# Fitting a minibinder to a lasso peptide chaperone

The binder covers a surface of strands, loops and neighbouring helices on a PqqD family chaperone of lasso peptide biosynthesis from Actinomyces. This 73-residue minibinder meets it with a loop, a short strand and two helices.

Target sequence, possibly one domain of the protein: MANKKAAPLRVQTDYGEVALAPKSGKYWHLNSTAAQILDELQSGGDARSATDALVATYGISAEQASRDVASTIASLHREGLV

Starting binder: NEELFELDEPGPNIMPIPEAIKRFKKMIRIWKKLLKKSDLSPEMREELEEALKMAQNTLKVYEKAAKLQKEAQ

Every structure and outcome here is a computed prediction, not a laboratory measurement. Each mutant is made from, and compared with, the current lead, the best design so far. Changes are always in the binder.

## Mutant 1

Are I14V, M15G and L68N together predicted to weaken or strengthen association with the target?

Result: They weaken it greatly in the model. The strand's V14 still meets target W28, L30, S75 and L76, and N68 still meets target Y27. G15 keeps its backbone hydrogen bond to target H29 but has no side chain to rest there, and binder I17 loses its backbone bond to target Y27. Glycine may loosen the strand, though no change is tested alone.

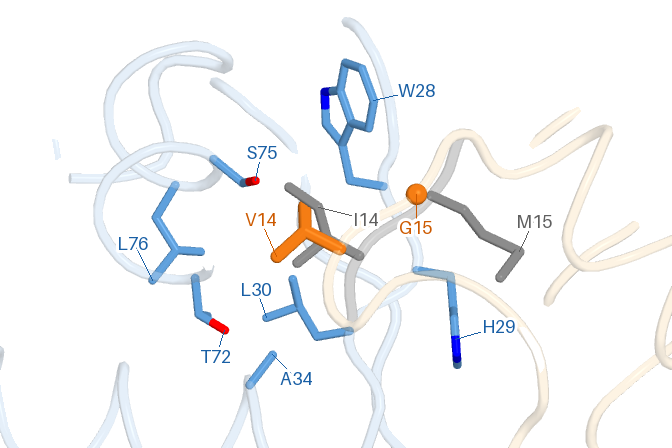
I14V and M15G near target W28, H29 and L30, with old side chains gray, new ones orange and target residues blue. The close-ups each come from a single predicted structure, whose polar contacts are dashed; the text follows the consensus of the predictions, so the two can differ.

## Mutant 2

Is Y62Q, in the second helix, a predicted help, a hindrance or neither?

Result: A help, as modelled, and it becomes the current lead. Tyrosine leans on target V18 and H29 and hydrogen-bonds to the latter, whereas glutamine only grazes them. However, binder F24 now reaches target H29, and binder T58 bonds to the backbone of target D14 and Y15. The slimmer side chain may let its neighbours settle closer.

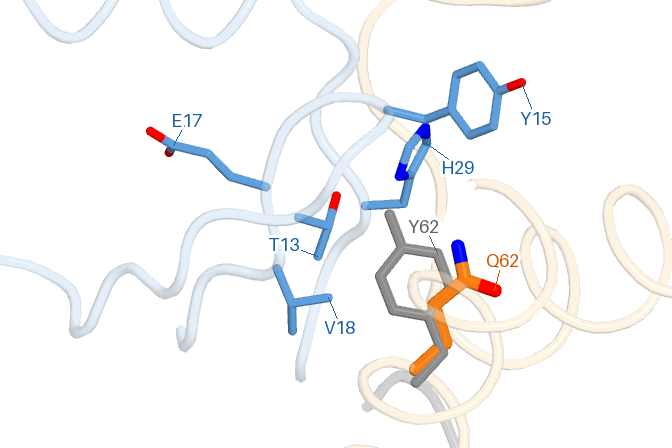
Y62Q beside target V18 and H29.

## Mutant 3

Would N13L, L34E and M54K count as maturing the predicted affinity?

Result: Yes, predicted affinity improves, and all three carry forward. In the loop, L13 gives up asparagine's side-chain hydrogen bonds to target N31 and T72 but keeps backbone bonding to N31. Binder P10, G11 and P12 gain contacts with target N31 and T33, suggesting a better-seated loop. K54 lies against target D14 and Y15 as methionine did, and E34 has no lasting contact. This mutant alone cannot apportion credit.

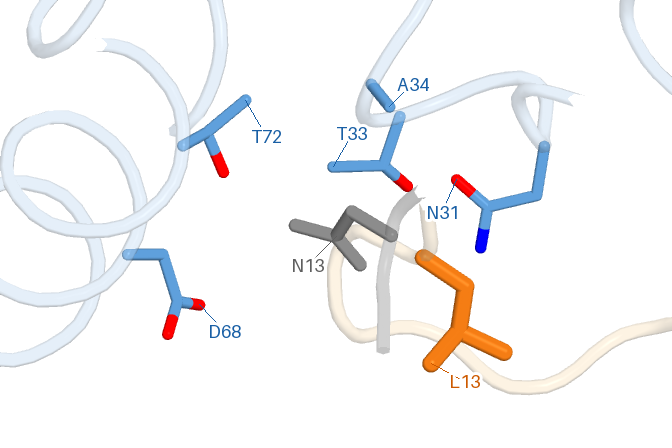
N13L near target N31, T33 and T72.

## Mutant 4

Is the binder expected to be worse after E9S?

Result: No, it is predicted to bind about the same, so the current lead stays. Glutamate skims target N31, while serine makes a backbone hydrogen bond to target T33. Binder D8 and P10 gain contacts, but binder L7 and T58 lose their packing against target Y15, perhaps cancelling the gains.

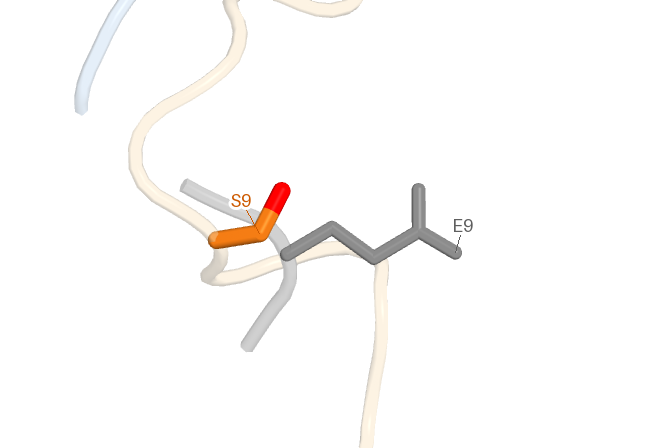
E9S, with no target residue near enough to draw.

## Mutant 5

Is the modelled effect of D8S, I17V and A51F enhancing, neutral or detrimental?

Result: Detrimental to predicted affinity. I17, in the first helix, fits among target V18, Y27, W28 and H29, and the shorter valine no longer reaches H29. S8 and F51 both lose faint contact with target Y15. An underfilled site at position 17 is a plausible cause, though not an isolated one.

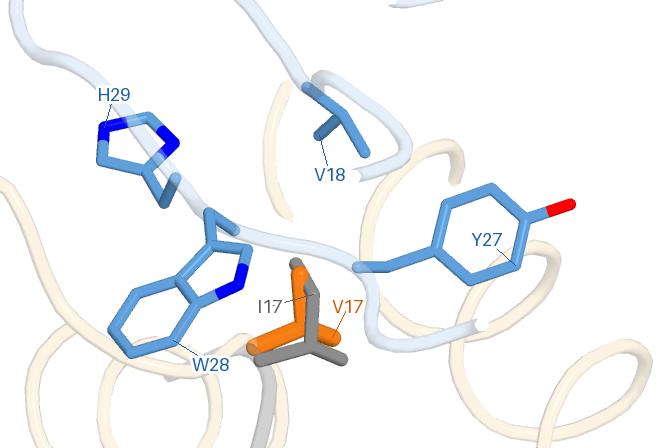
I17V among target V18, Y27, W28 and H29.

## Mutant 6

Which is predicted to bind more tightly, Q62Y or the current lead?

Result: The current lead does, in the model. Glutamine here hydrogen-bonds to target H29. Tyrosine does too, adding contacts with target T13, V18 and the E17 backbone. Yet binder L7, P10 and N57 lose contacts with target Y15, T33 and D14, respectively. As in mutant 2, the ring seems to gain locally at its neighbours' expense.

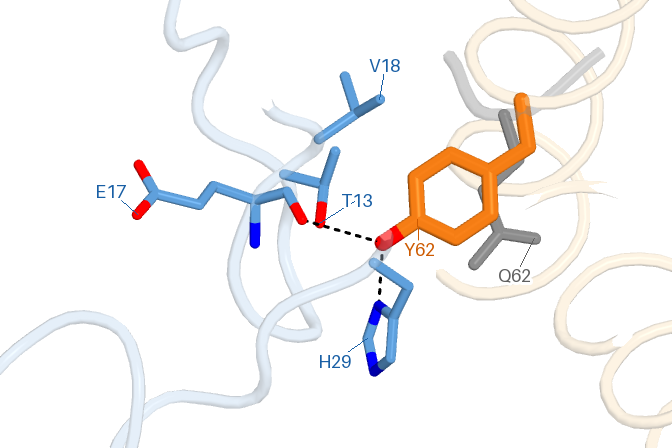
Q62Y near target T13, E17, V18 and H29.

## Mutant 7

Do I14V, A55P and L68V weaken or strengthen the modelled association?

Result: They are predicted to weaken it sharply. I14 touches target W28, L30, A34 and L76, but valine retains only L30. P55 and V68 still meet target Y15 and Y27, respectively, although proline tends to distort a helix. Either lost hydrophobic packing or helix strain could be responsible.

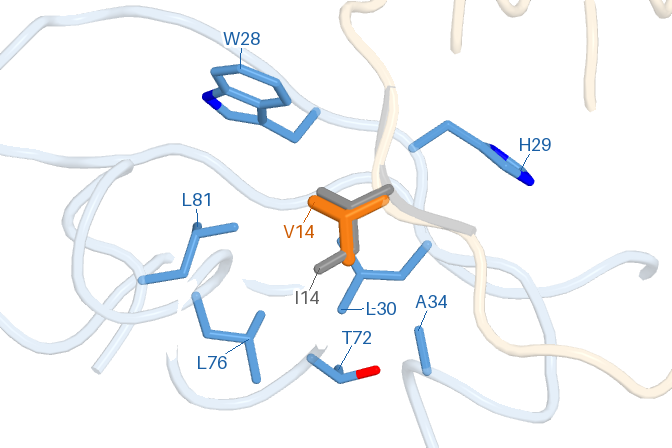
I14V near target W28, L30, A34 and L76.

## Mutant 8

What is the computed verdict on I17L, F24K and V61A: help, hindrance or neither?

Result: A major predicted hindrance. L17 keeps target V18 and Y27 but loses W28 and H29. F24 rests against target Y15 and H29, whereas lysine only brushes Y15. Alanine gives up most of V61's contact with target V11, T13 and V18. Three hydrophobic contacts thin out together, and probably share the blame.

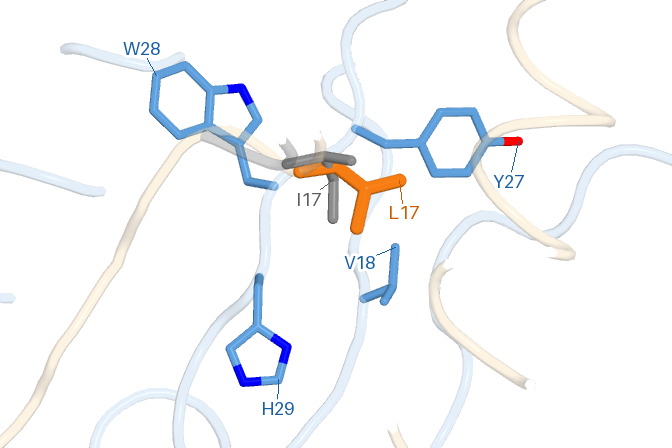
I17L among target V18, Y27, W28 and H29.

## Mutant 9

Would D8E, E46K and E50T be expected to mature affinity?

Result: No, predicted affinity stays flat, and the changes are dropped. The longer E8 turns a glancing contact with target Y15 into packing and a hydrogen bond, while positions 46 and 50 stay clear of the target. A bond from a potentially mobile loop may be worth little.

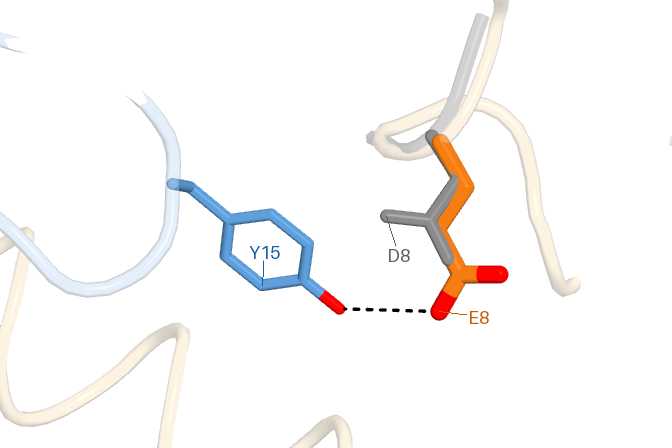
D8E beside target Y15.

## Mutant 10

Does A51S leave a worse binder in the prediction?

Result: No, modelled binding is about the same, and alanine stays. Both small side chains in this second-helix position merely graze target Y15, so the added hydroxyl apparently has little to do.

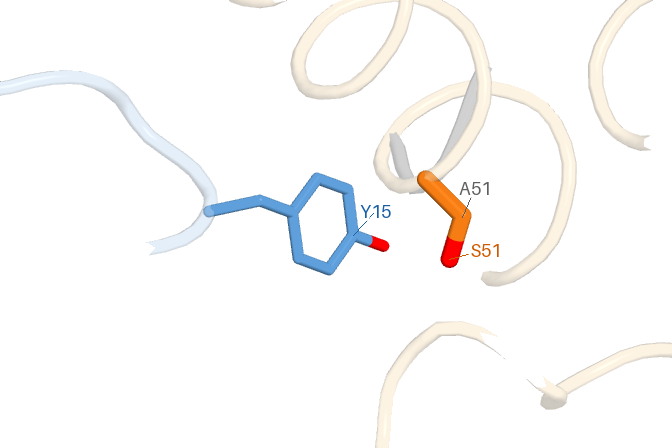
A51S beside target Y15.

## Mutant 11

How do L13R, P16R and Q73R classify for predicted affinity: enhancing, neutral or detrimental?

Result: Detrimental, as computed. R13 keeps the backbone pairing with target N31 but loses a further bond to it. R16 retains proline's contact with target W28 while bringing positive charge close to target K26, and R73 stays off the interface. Charge repulsion is one reasonable suspect.

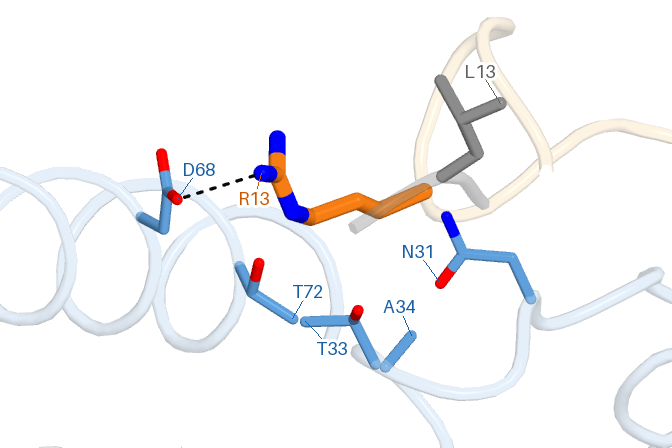
L13R near target N31, T33 and D68.

## Mutant 12

Between the current lead and a mutant with P16D, F24G and Q69F, which should bind more tightly?

Result: The current lead, by a wide predicted margin. G24 loses the ring's contacts with target Y15 and H29. F69 lies along target G25, K26 and Y27 but cannot make glutamine's hydrogen bond to the Y27 backbone. D16 still touches target W28. The missing ring and missing bond may both matter.

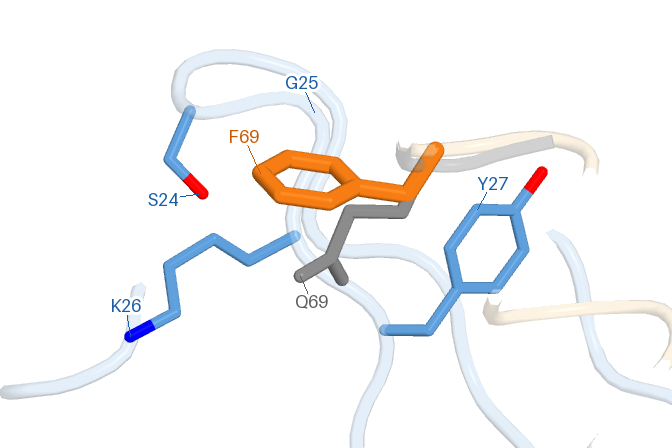
Q69F beside target G25, K26 and Y27.

## Mutant 13

Is A65Q predicted to weaken or strengthen the association?

Result: It weakens it in the model. Alanine, in the second helix, sits against target Y27. Glutamine also reaches target V18, but binder L68 loses its hold on Y27. The longer side chain probably crowds a spot suited to a small one.

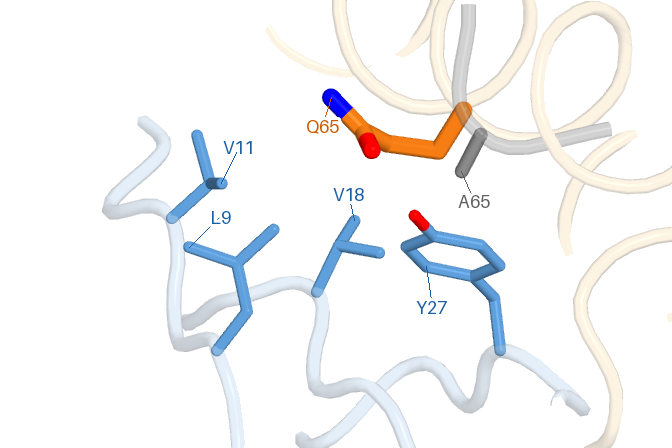
A65Q near target V18 and Y27.

## Mutant 14

Are L7I, P12Q and T58L expected to help, hinder or do neither?

Result: They hinder predicted binding severely, and the binder shifts on the target. P12 nestles against target T33, A34, I37 and D68, whereas glutamine only skims N31, and the loop loses backbone bonds to target N31 and T33. L58 still meets target T13 and Y15 but lacks threonine's hydroxyl for bonding to the Y15 backbone. I7 keeps touching target Y15. Both the loop and helix seem less well anchored.

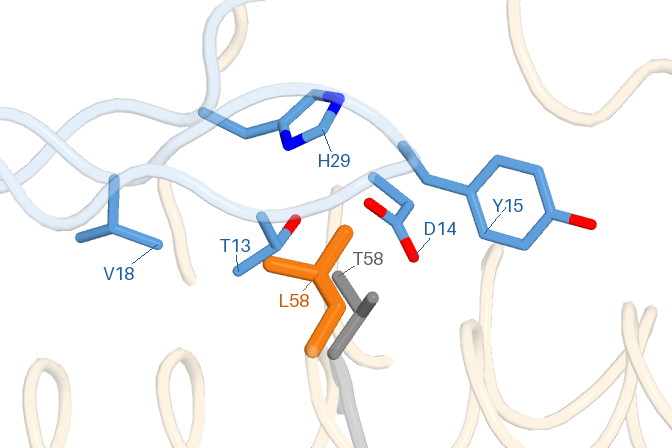
T58L near target T13, D14 and Y15.

## Mutant 15

Would I17S qualify as affinity-maturing in the model?

Result: No, it erodes predicted affinity drastically. Isoleucine contacts target V18, Y27, W28 and H29, but with serine no reliable binding position emerges, so new contacts cannot be read. This single change suggests that the site needs hydrophobic bulk, consistent with the valine and leucine mutants, which each fill it less completely.

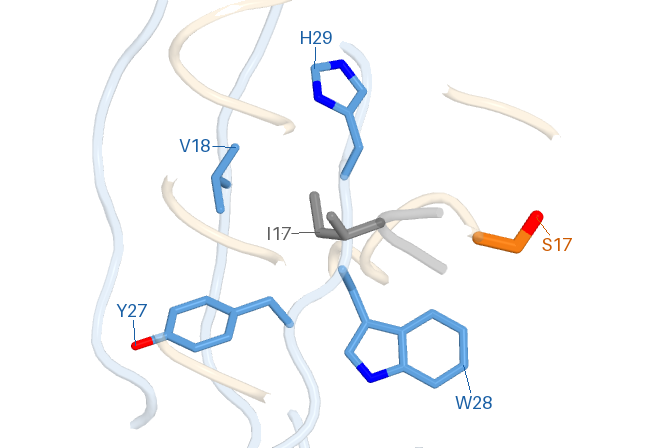
I17S, overlaid on the current lead's pose, among target V18, Y27, W28 and H29.

## Mutant 16

Is the binder predicted to be worse after E9S, G11H and E47K?

Result: No, it is predicted to bind better, and all three changes enter the current lead. H11 keeps glycine's backbone bond to target N31 and adds a hydrogen bond to target D68. Binder P10 gains target Y58 and I60, and binder P12 gains target T72. S9 only brushes the target, and K47 makes no lasting contact. Since E9S alone was neutral, histidine is a plausible contributor, but it is not isolated.

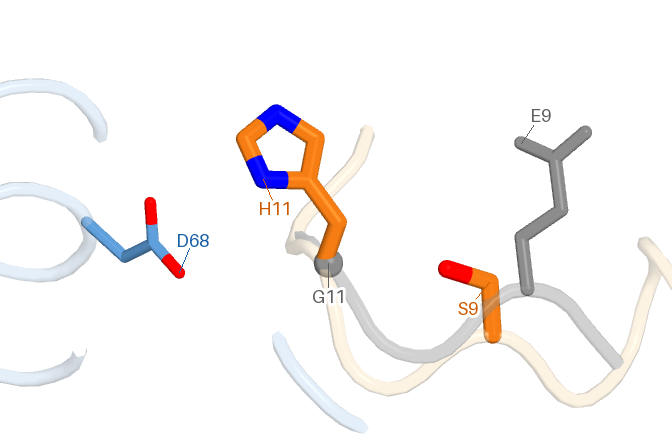
G11H and E9S, with target D68.

## Mutant 17

Are P12Q, M15K and I17L enhancing, neutral or detrimental in the prediction?

Result: Strongly detrimental to modelled affinity. Q12 again abandons proline's patch on the target, and binder P10 loses target T33, Y58 and I60. L17 again misses target W28 and H29, while K15 preserves the backbone bond to H29. The recurring losses point to positions 12 and 17 without separating them.

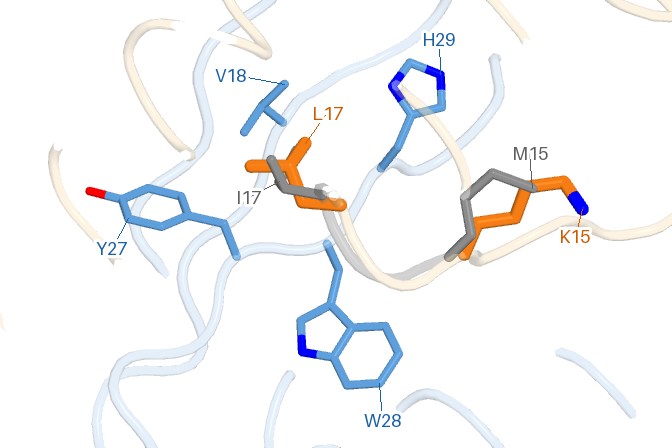
I17L and M15K near target Y27, W28 and H29.

## Mutant 18

Which is computed to bind more tightly, L68F or the current lead?

Result: Neither; their predicted binding looks equivalent, and leucine stays. Both side chains lie against target Y27, and the ring finds no new partner. Either large hydrophobic residue appears to serve.

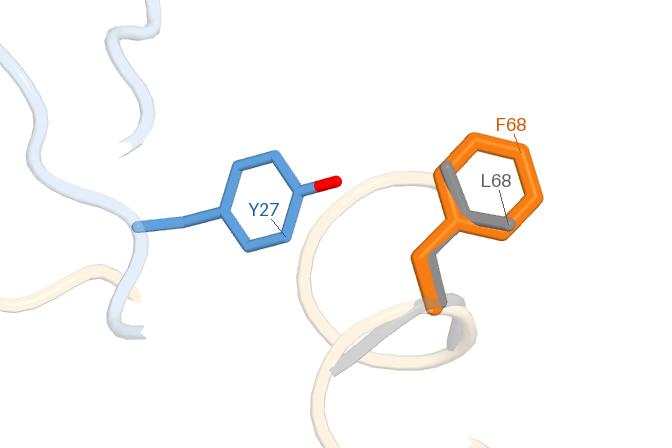
L68F beside target Y27.

## Mutant 19

Does L13N weaken or strengthen the predicted association?

Result: It weakens it, as modelled. Asparagine regains side-chain hydrogen bonds to target N31 and T72 and touches T33 and A34, but binder P10 loses target T33, Y58 and I60. This reversal isolates a benefit of leucine, which probably leaves room for the preceding loop to seat.

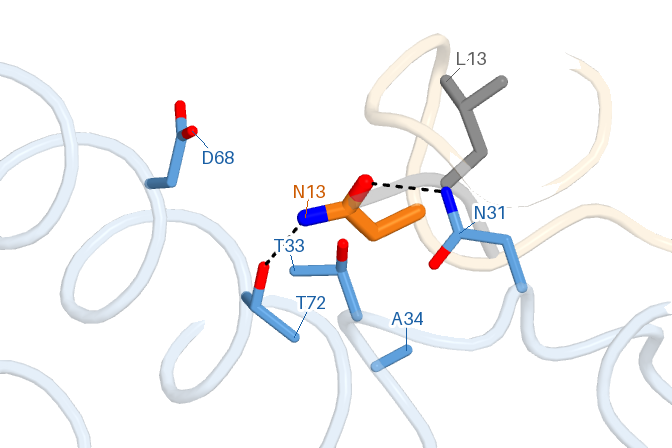
L13N near target N31, T33, A34 and T72.

## What this target wants

The best design is mutant 16, carrying E9S, G11H, N13L, L34E, E47K, M54K and Y62Q. It is predicted to bind far better than the start, with a confidently modelled interface.

Final binder: NEELFELDSPHPLIMPIPEAIKRFKKMIRIWKKELKKSDLSPEMREKLEEALKKAQNTLKVQEKAAKLQKEAQ

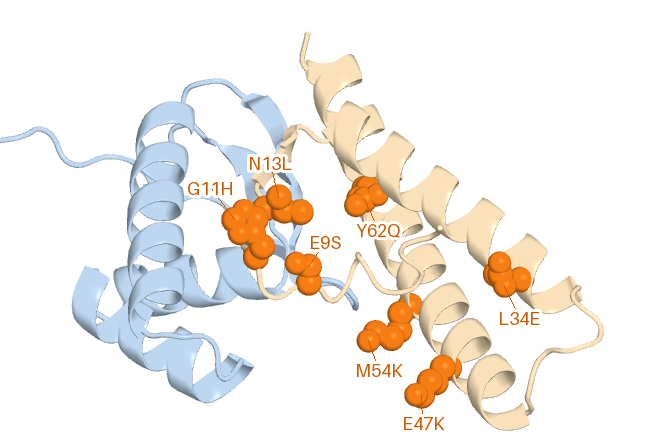
The final complex, with the target pale blue, the binder pale orange and side chains that differ from the start as orange spheres.

The predictions favor a binder whose residues 13, 15 and 17 pair backbones with target N31, H29 and Y27, backed by hydrophobic side chains. Isoleucine at 17 has the clearest support. I14 against target W28, L30 and L76, F24 against target Y15 and H29, and V61 against target V18 also look worth keeping, though they are only changed in combinations.

In the binder's loop, the predictions favor leucine at 13 and, less certainly, proline at 12 and histidine at 11 facing target D68. Along the second helix, they favor glutamine at 62, a small residue at 65, leucine or phenylalanine at 68, and probably T58 and Q69 for their bonds to the target backbone.

They argue against small polar residues at 17, tyrosine at 62 and asparagine at 13. More tentatively, they discourage glycine in the strand, proline within the second helix and positive charge near target K26. A side chain's extra contacts can come with a predicted loss when its neighbours give up theirs.